# Fitting a nanobody to a DUF1330 protein

A proline near the start of a helix is the landmark of this site on a DUF1330 domain-containing protein from Betaproteobacteria. Its rigid ring offers a small nonpolar surface beside several strands and charged loops. All structures and binding effects described here are inferred by computation, not observed.

Target: MSVKIIGLIRLKDPAAFETYRSQVGATVERYRGSIVARGAVDKTWWNELPCAPFEAYVELSFPSAEDADRWATSPEYQALVPVRTAAMDLMLFRVVG

Starting nanobody: QVQLQESGGGLVQAGGSLRLSCTVSGRIERVFLIGWFRQAAGKGREFVAAMQWRGDKTYHTDSVKGRFTISKDSAKNTMYLQMNSLKPEDTAVYYCAHFKWFGSFTSAEEYTNWGQGTQVTVSS

Predicted structure:
């Protein structure tokens, strides 16, 4: 059963974000995933969770929870964590349904 | 919506100075980066400078480094482009815009909510 990973992004550095975005796709594909959607937040009706506003959204799909776990902990993705941290504050979580 | 409005353009002699203003209103909490672009007659919009609204980092194209300074006054929700040592080549309509789509921050297509533009003319 495929799984989705959701990322909620508060941007910090546009140059670092450009670098991260140019490299992250290959790491996802290496572990059998795909980037399904990206978007900019257009309107917030309510924000009742105690979290900072975010501006961007990403959605990934993997064929299984194990594939997603292998990607998230992989050497290839972890190598991007320094540039990701410079680029953004991120909440990244897996959804099952 | 985020709304942007430029002011401060005019006619100036080479070597002179102008300060452009970009007033930001509406949903200001959504603003991460504001950029300045310019468009000379018959040309596309080219990146000039940008500044983080939620930080202090600034970015300039090479041809204006050392001559143009970007700053902000958060209490007035206004971003400034101080243009010194102006050259005839700086003649253009100057626009400020909101970085929305998060691609290359020097690419005009990644920006929205463009102001109306303000003309800067530098005479010899």
């Amino acid at each position: 059963m495929s799984v989705k990973i959701i990322g909620l992004i508060r941007l910090k550095d546009p140059a670092a974000f450009e670098t991260y975005r140019s490299q992250v796709g290959a790491t996802v594909e290496r572990y059998r995933g795909s980037i399904v959607a990206r978007g900019a937040v257009d309107k917030t009706w309510w924000n009742e969770l105690p979290c900072a506003p975010f501006e961007a959204y990403v959605e990934l799909s993997f064929p299984s929870a194990e594939d997603a776990d292998r990607w998230a902990t992989s050497p290839e993705y972890q190598a991007l964590v320094p540039v990701r941290t410079a680029a953004m504050d991120l909440m990244l979580f897996r959804v099952v349904g | 919506q985020v709304q942007l409005q430029e002011s401060g353009g005019g006619l100036v002699q080479a070597g002179g100075s102008l300060r452009l203003s970009c007033t930001v209103s509406g949903r200001i909490e959504r603003v991460f980066l504001i950029g300045w672009f310019r468009q000379a007659a018959g040309k596309g919009r080219e990146f000039v400078a940008a500044m983080q609204w939620r930080g202090d980092k600034t970015y300039h194209t090479d041809s204006v480094k050392g001559r143009f300074t970007i700053s902000k006054d958060s209490a007035k929700n206004t971003m400034y482009l101080q243009m010194n040592s102006l050259k005839p080549e700086d003649t253009a309509v100057y626009y400020c815009a909101h970085f929305k789509w998060f691609g290359s921050f020097t690419s005009a297509e990644e920006y929205t909510n463009w102001g109306q533009g303000t003309q800067v003319t530098v005479s010899s």

Numbering is sequential along each chain, not an antibody scheme. The proline is target P14, initially surrounded by binder F32, L33, Y59, F99 and F105. Each mutant is built from and compared with the reference, the best design so far.

## CDR1 and CDR3

The first mutant combines F32->V, K100->I and F102->W, and ranks worse. In the reference, binder F32 covers target L11 through P14, K100 hydrogen-bonds to the backbone of target V41, and F102 lies against target L11, F17 and nearby strands. The mutant has no reliable pose, and the three mutations cannot be judged separately.

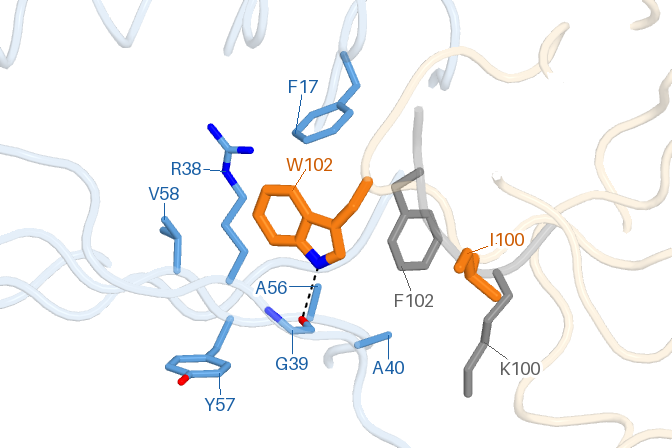
F102->W and K100->I near target F17, R38 to A40 and A56 to V58, with old side chains gray, new ones orange and target residues blue. Only one of the repeated predictions is pictured each time, with dashes for its possible hydrogen bonds; the discussion ignores those that don't recur across predictions.

With E29->L, F32->L and T112->D, predicted binding is weaker. Of these binder positions, only F32 has steady target contacts. Losing its broad ring may matter, but the new placement is too uncertain to tell.

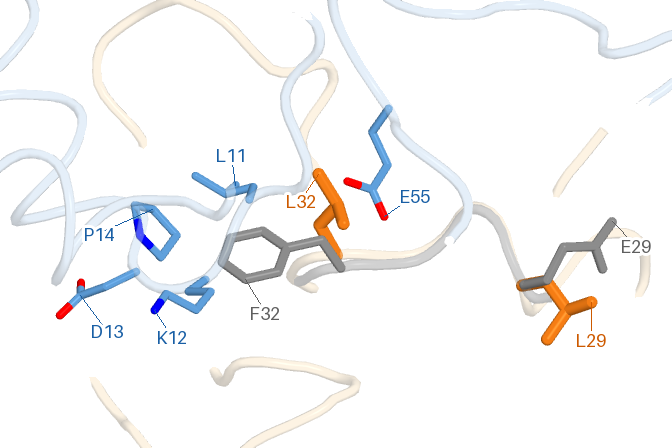
F32->L and E29->L near target L11 to P14 and E55.

R30->V, L33->I and S104->Y together are predicted to be damaging. Binder R30 hydrogen-bonds to the backbone of target D42, which valine's side chain cannot do. Binder L33 touches target P14, and S104 only grazes target E18. What replaces these contacts is unresolved.

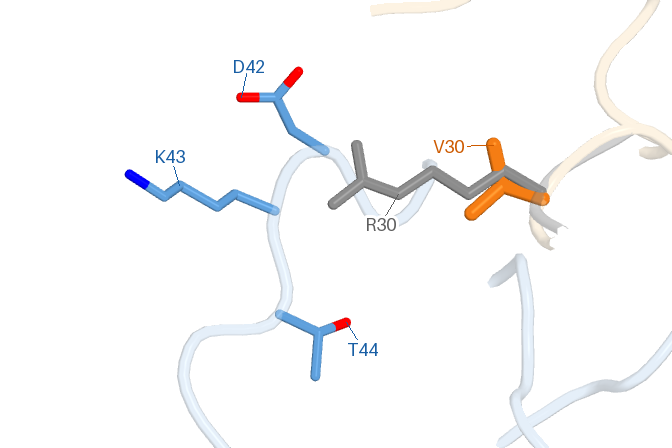
R30->V near target D42, K43 and T44, with the mutant laid onto the reference pose.

F105->I alone ranks worse. The CDR3 phenylalanine rests against target P14 and A15, and with isoleucine no dependable pose emerges. In this setting, the smaller side chain may cover the helix less well.

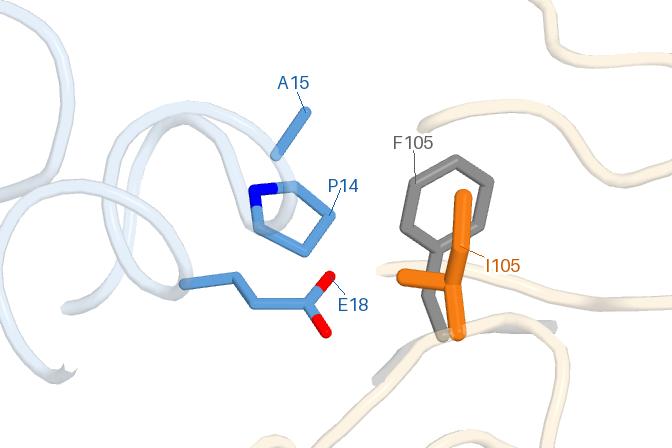
F105->I beside target P14, A15 and E18.

The pair E29->P and S104->L gives weaker predicted binding and an uncertain pose. Neither original residue engages the target much, so contacts do not explain the result, although proline can constrain a loop's shape.

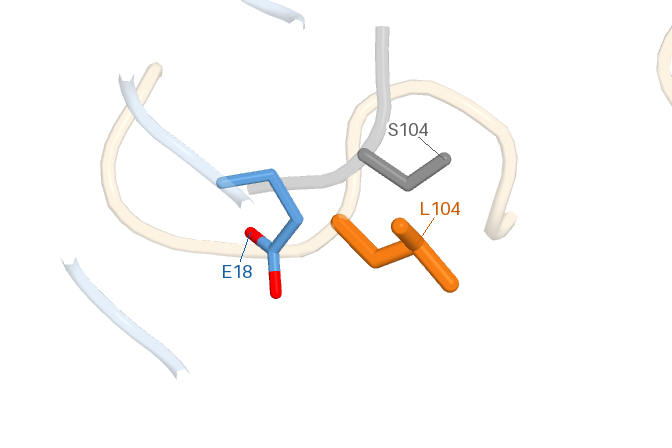
S104->L beside target E18.

## CDR2 and the target's strands

A mutant carrying R30->D, R54->Y and Y59->L ranks worse. Binder R54 loses the charge behind its salt bridge with target E55, and Y59 gives up the ring that touches target P14. Aspartate at 30 could also repel target D42. Without a trustworthy pose, these remain possibilities.

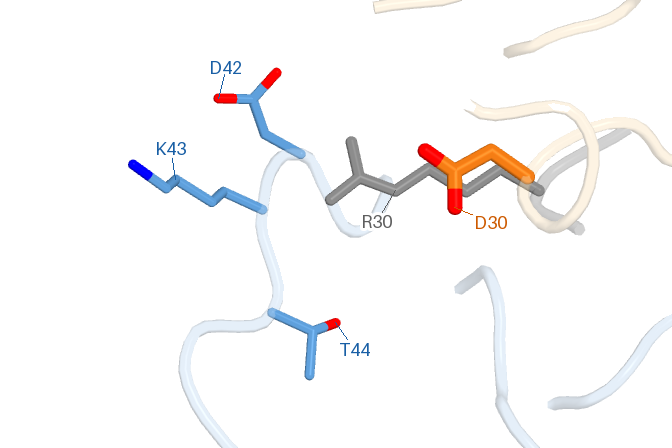
R30->D near target D42, K43 and T44, with the mutant superimposed on the reference pose.

Q52->Y, F99->W and F102->W together rank better, and this mutant becomes the reference. The pose shifts. Binder Q52 had hydrogen-bonded to the backbone of target K12, whereas Y52 bonds to the target's L11 backbone and E55 and touches P14. Binder position 99 moves from target P14 to L11.

Binder W102 keeps contact with target F17 and A56, newly reaches I9, R38, G39 and V58, and hydrogen-bonds to the G39 backbone. Tryptophan suits such a spot because it combines a wide nonpolar face with a hydrogen-bond donor. In CDR1, R27 gains a salt bridge with target D42, while F32 moves over to target E55. No single mutation can take the credit, and W102 was also present in the lower-ranked first mutant.

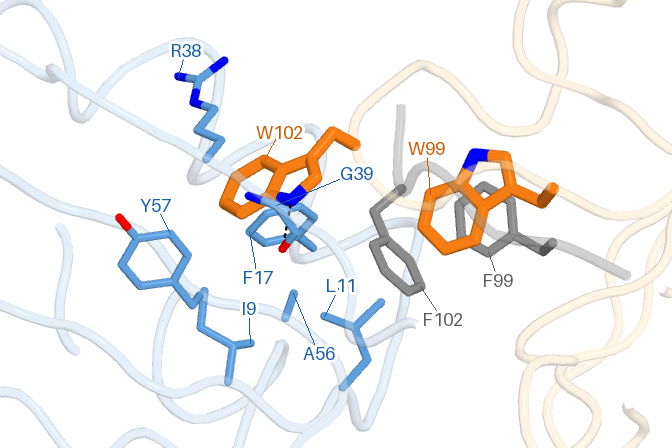
F102->W and F99->W among target I9, L11, F17, R38, G39, A56 and Y57.

Combining F32->L with the reversion W102->F makes predicted binding far weaker. The rings that meet target E55 and the strands around G39 are both replaced, and the pose becomes unreliable. Phenylalanine cannot supply tryptophan's side-chain hydrogen bond, though the CDR1 mutation may contribute too.

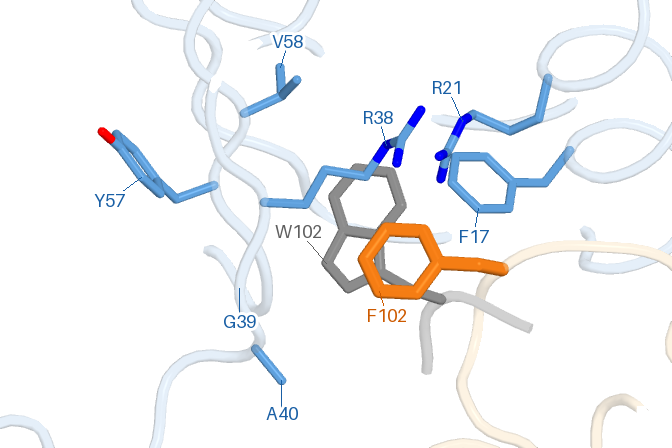
W102->F near target F17, R21, R38 to A40, Y57 and V58.

## The charged rim

S104->L on its own is predicted to be very damaging. In this reference, the binder's serine hydrogen-bonds to target E18. Leucine lacks the hydroxyl, and the mutant cannot be placed with confidence, which suggests that the bond helps in this particular setting.

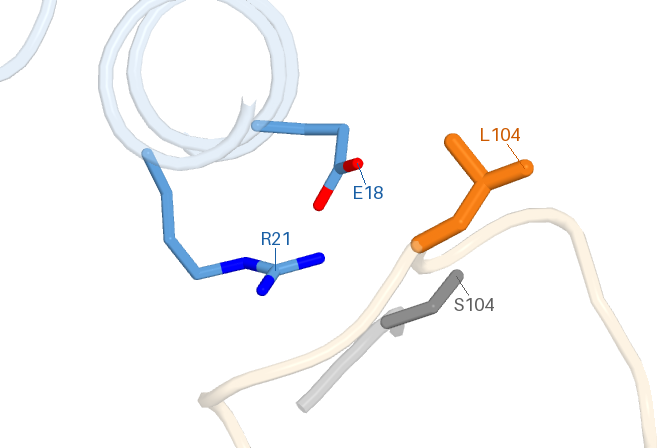
S104->L near target E18 and R21.

K57->R ranks far worse. The CDR2 lysine lies against target D13 and forms a salt bridge with it. Arginine keeps the positive charge yet yields no credible pose. Its broader tip might fit poorly, but the contacts do not establish a cause.

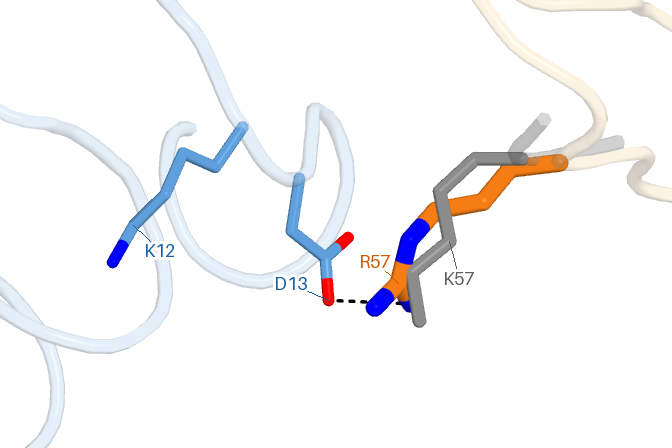
K57->R beside target K12 and D13.

For R27->T, F32->R and S104->I, predicted binding is much weaker. Binder R32 gains a salt bridge with target E55 and hydrogen bonds to the target backbone at V41 and E55. However, T27 loses the arginine's hold on target D42, and I104 only brushes target E18. Binder W101 also loses its contact with target I9 and its hydrogen bond to target E55. The new salt bridge apparently cannot offset these losses.

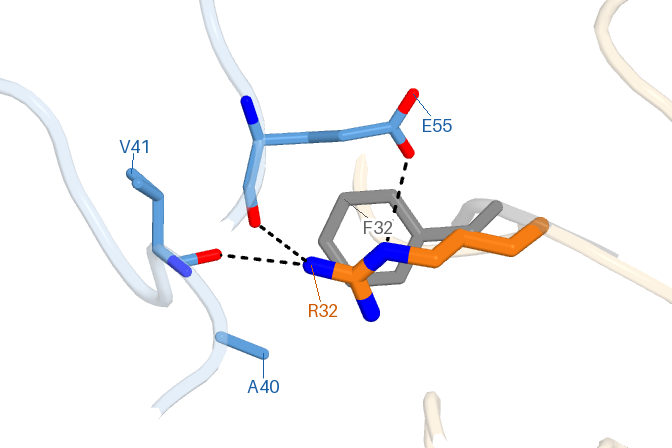
F32->R near target A40, V41 and E55.

The single mutation Y59->L ranks far worse. The binder's tyrosine hydrogen-bonds to target D13 and covers P14 and A15. Leucine cannot make that bond, which may matter with these neighbors, but its own position is left undetermined.

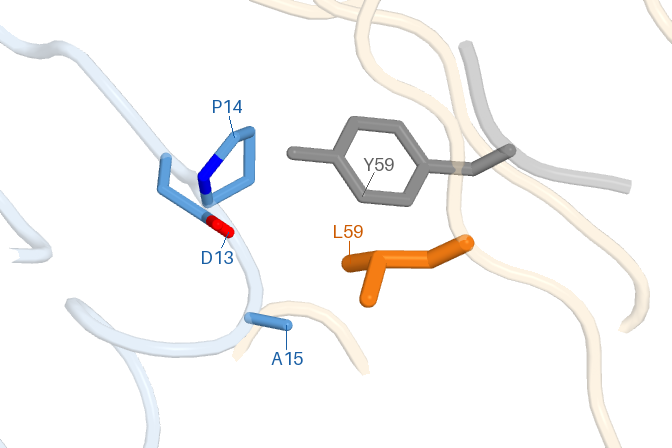
Y59->L near target D13, P14 and A15.

## Around the target helix

Y52->M is predicted to be advantageous and is carried into a new reference. Methionine gives up tyrosine's hydrogen bonds to target L11 and E55, keeps nonpolar contact with L11 and P14, and adds K12. Nearby, binder R54 regains contact with target R10 and a hydrogen bond to the L11 backbone. A flexible nonpolar chain may fit this space more easily than a rigid ring.

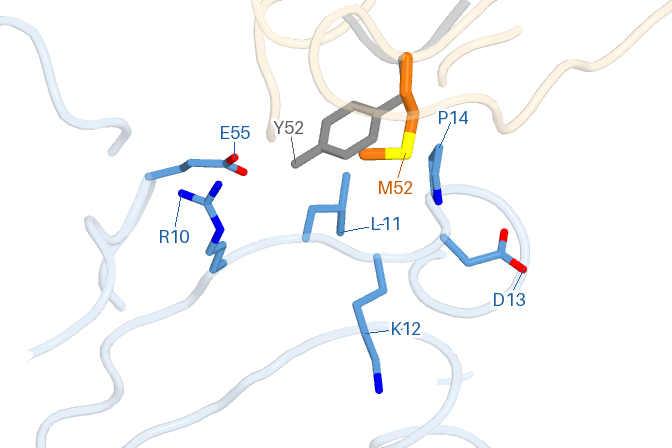
Y52->M near target R10 to P14 and E55.

S104->L, now alongside M52, is predicted to be tolerated: it ranks about the same and is not kept. Leucine leans against target E18 in place of serine's hydrogen bond. Binder W102 loses its backbone bond to target R21, and F105 loses its contacts with target E18. The same mutation was very damaging in the previous reference, so the need for serine seems to depend on the rest of the interface.

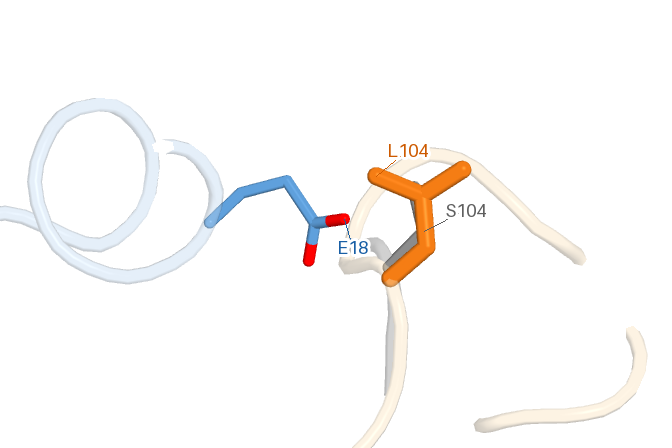
S104->L next to target E18.

L33->F with S104->Y ranks far worse. Binder F33 still touches target P14, while Y104 trades the hydrogen bond to target E18 for simple contact. Leucine has just made that trade at little predicted cost, so the lost bond is an incomplete explanation. Either new ring could be too bulky.

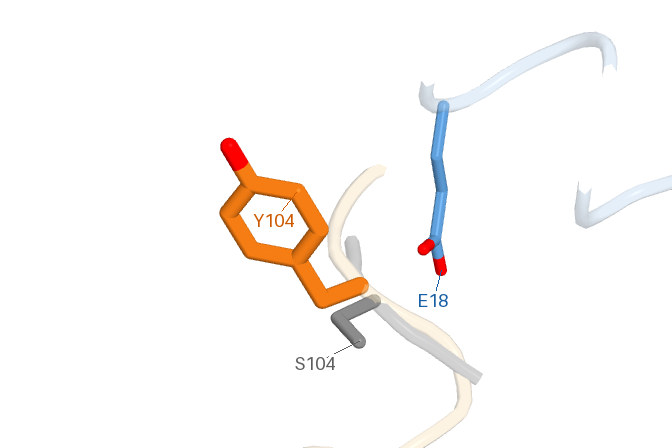
S104->Y beside target E18.

Together, Y59->L and F105->I give stronger predicted binding, and both enter the reference. Binder L59 drops the hydrogen bond to target D13 but touches both P14 and A15. Binder I105 keeps target P14 and a backbone bond to E18, and exchanges side-chain contact with A15 and E18 for F17.

Their neighbors adjust as well. Binder K57 loses its salt bridge with target D13 and meets P14, W99 moves from target L11 to F17, and W102 loses its backbone bond to target R21. Each mutation ranked worse alone in an earlier reference. The two smaller side chains may fit the helix jointly, or may depend on intervening changes such as M52.

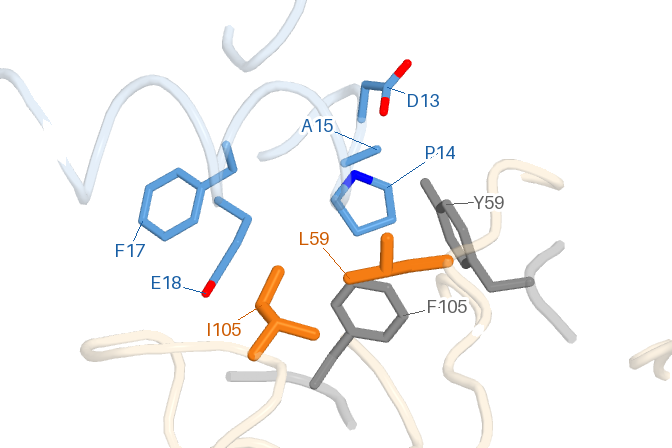
F105->I and Y59->L around target D13, P14, A15, F17 and E18.

## The assembled interface

This last mutant is the best overall. It carries Q52->M, Y59->L, F99->W, F102->W and F105->I, ranks far better than the start, and has a confidently predicted interface.

Final nanobody: QVQLQESGGGLVQAGGSLRLSCTVSGRIERVFLIGWFRQAAGKGREFVAAMMWRGDKTLHTDSVKGRFTISKDSAKNTMYLQMNSLKPEDTAVYYCAHWKWWGSITSAEEYTNWGQGTQVTVSS

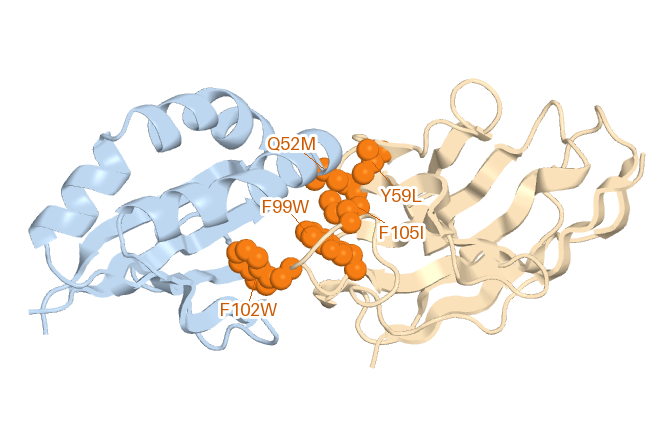
The final complex, with the target pale blue, the binder pale orange and side chains that differ from the start as orange spheres.

The predictions favor a mostly aliphatic collar around target P14, formed by binder L33, M52, L59 and I105. Beside it, they favor large aromatics at binder positions 99, 101 and 102, where tryptophans all meet target F17. W101 and W102 also cover the strands and hydrogen-bond to target E55 and the G39 backbone, respectively.

At the rim, the favored design pairs binder R27 and R30 with acidic target D42, keeps binder K57 beside target D13, and offers target E18 a small polar partner in S104. Binder F32 stays against target E55.

The predictions argue against arginine at binder position 57 and show no gain from enlarging 104. Replacing F32, R27 or R30 also looks risky, though these were only changed in combination. Smaller side chains at 59 and 105 are favored only as a pair in the final setting, so a mutation's predicted value has to be judged with its neighbors in place.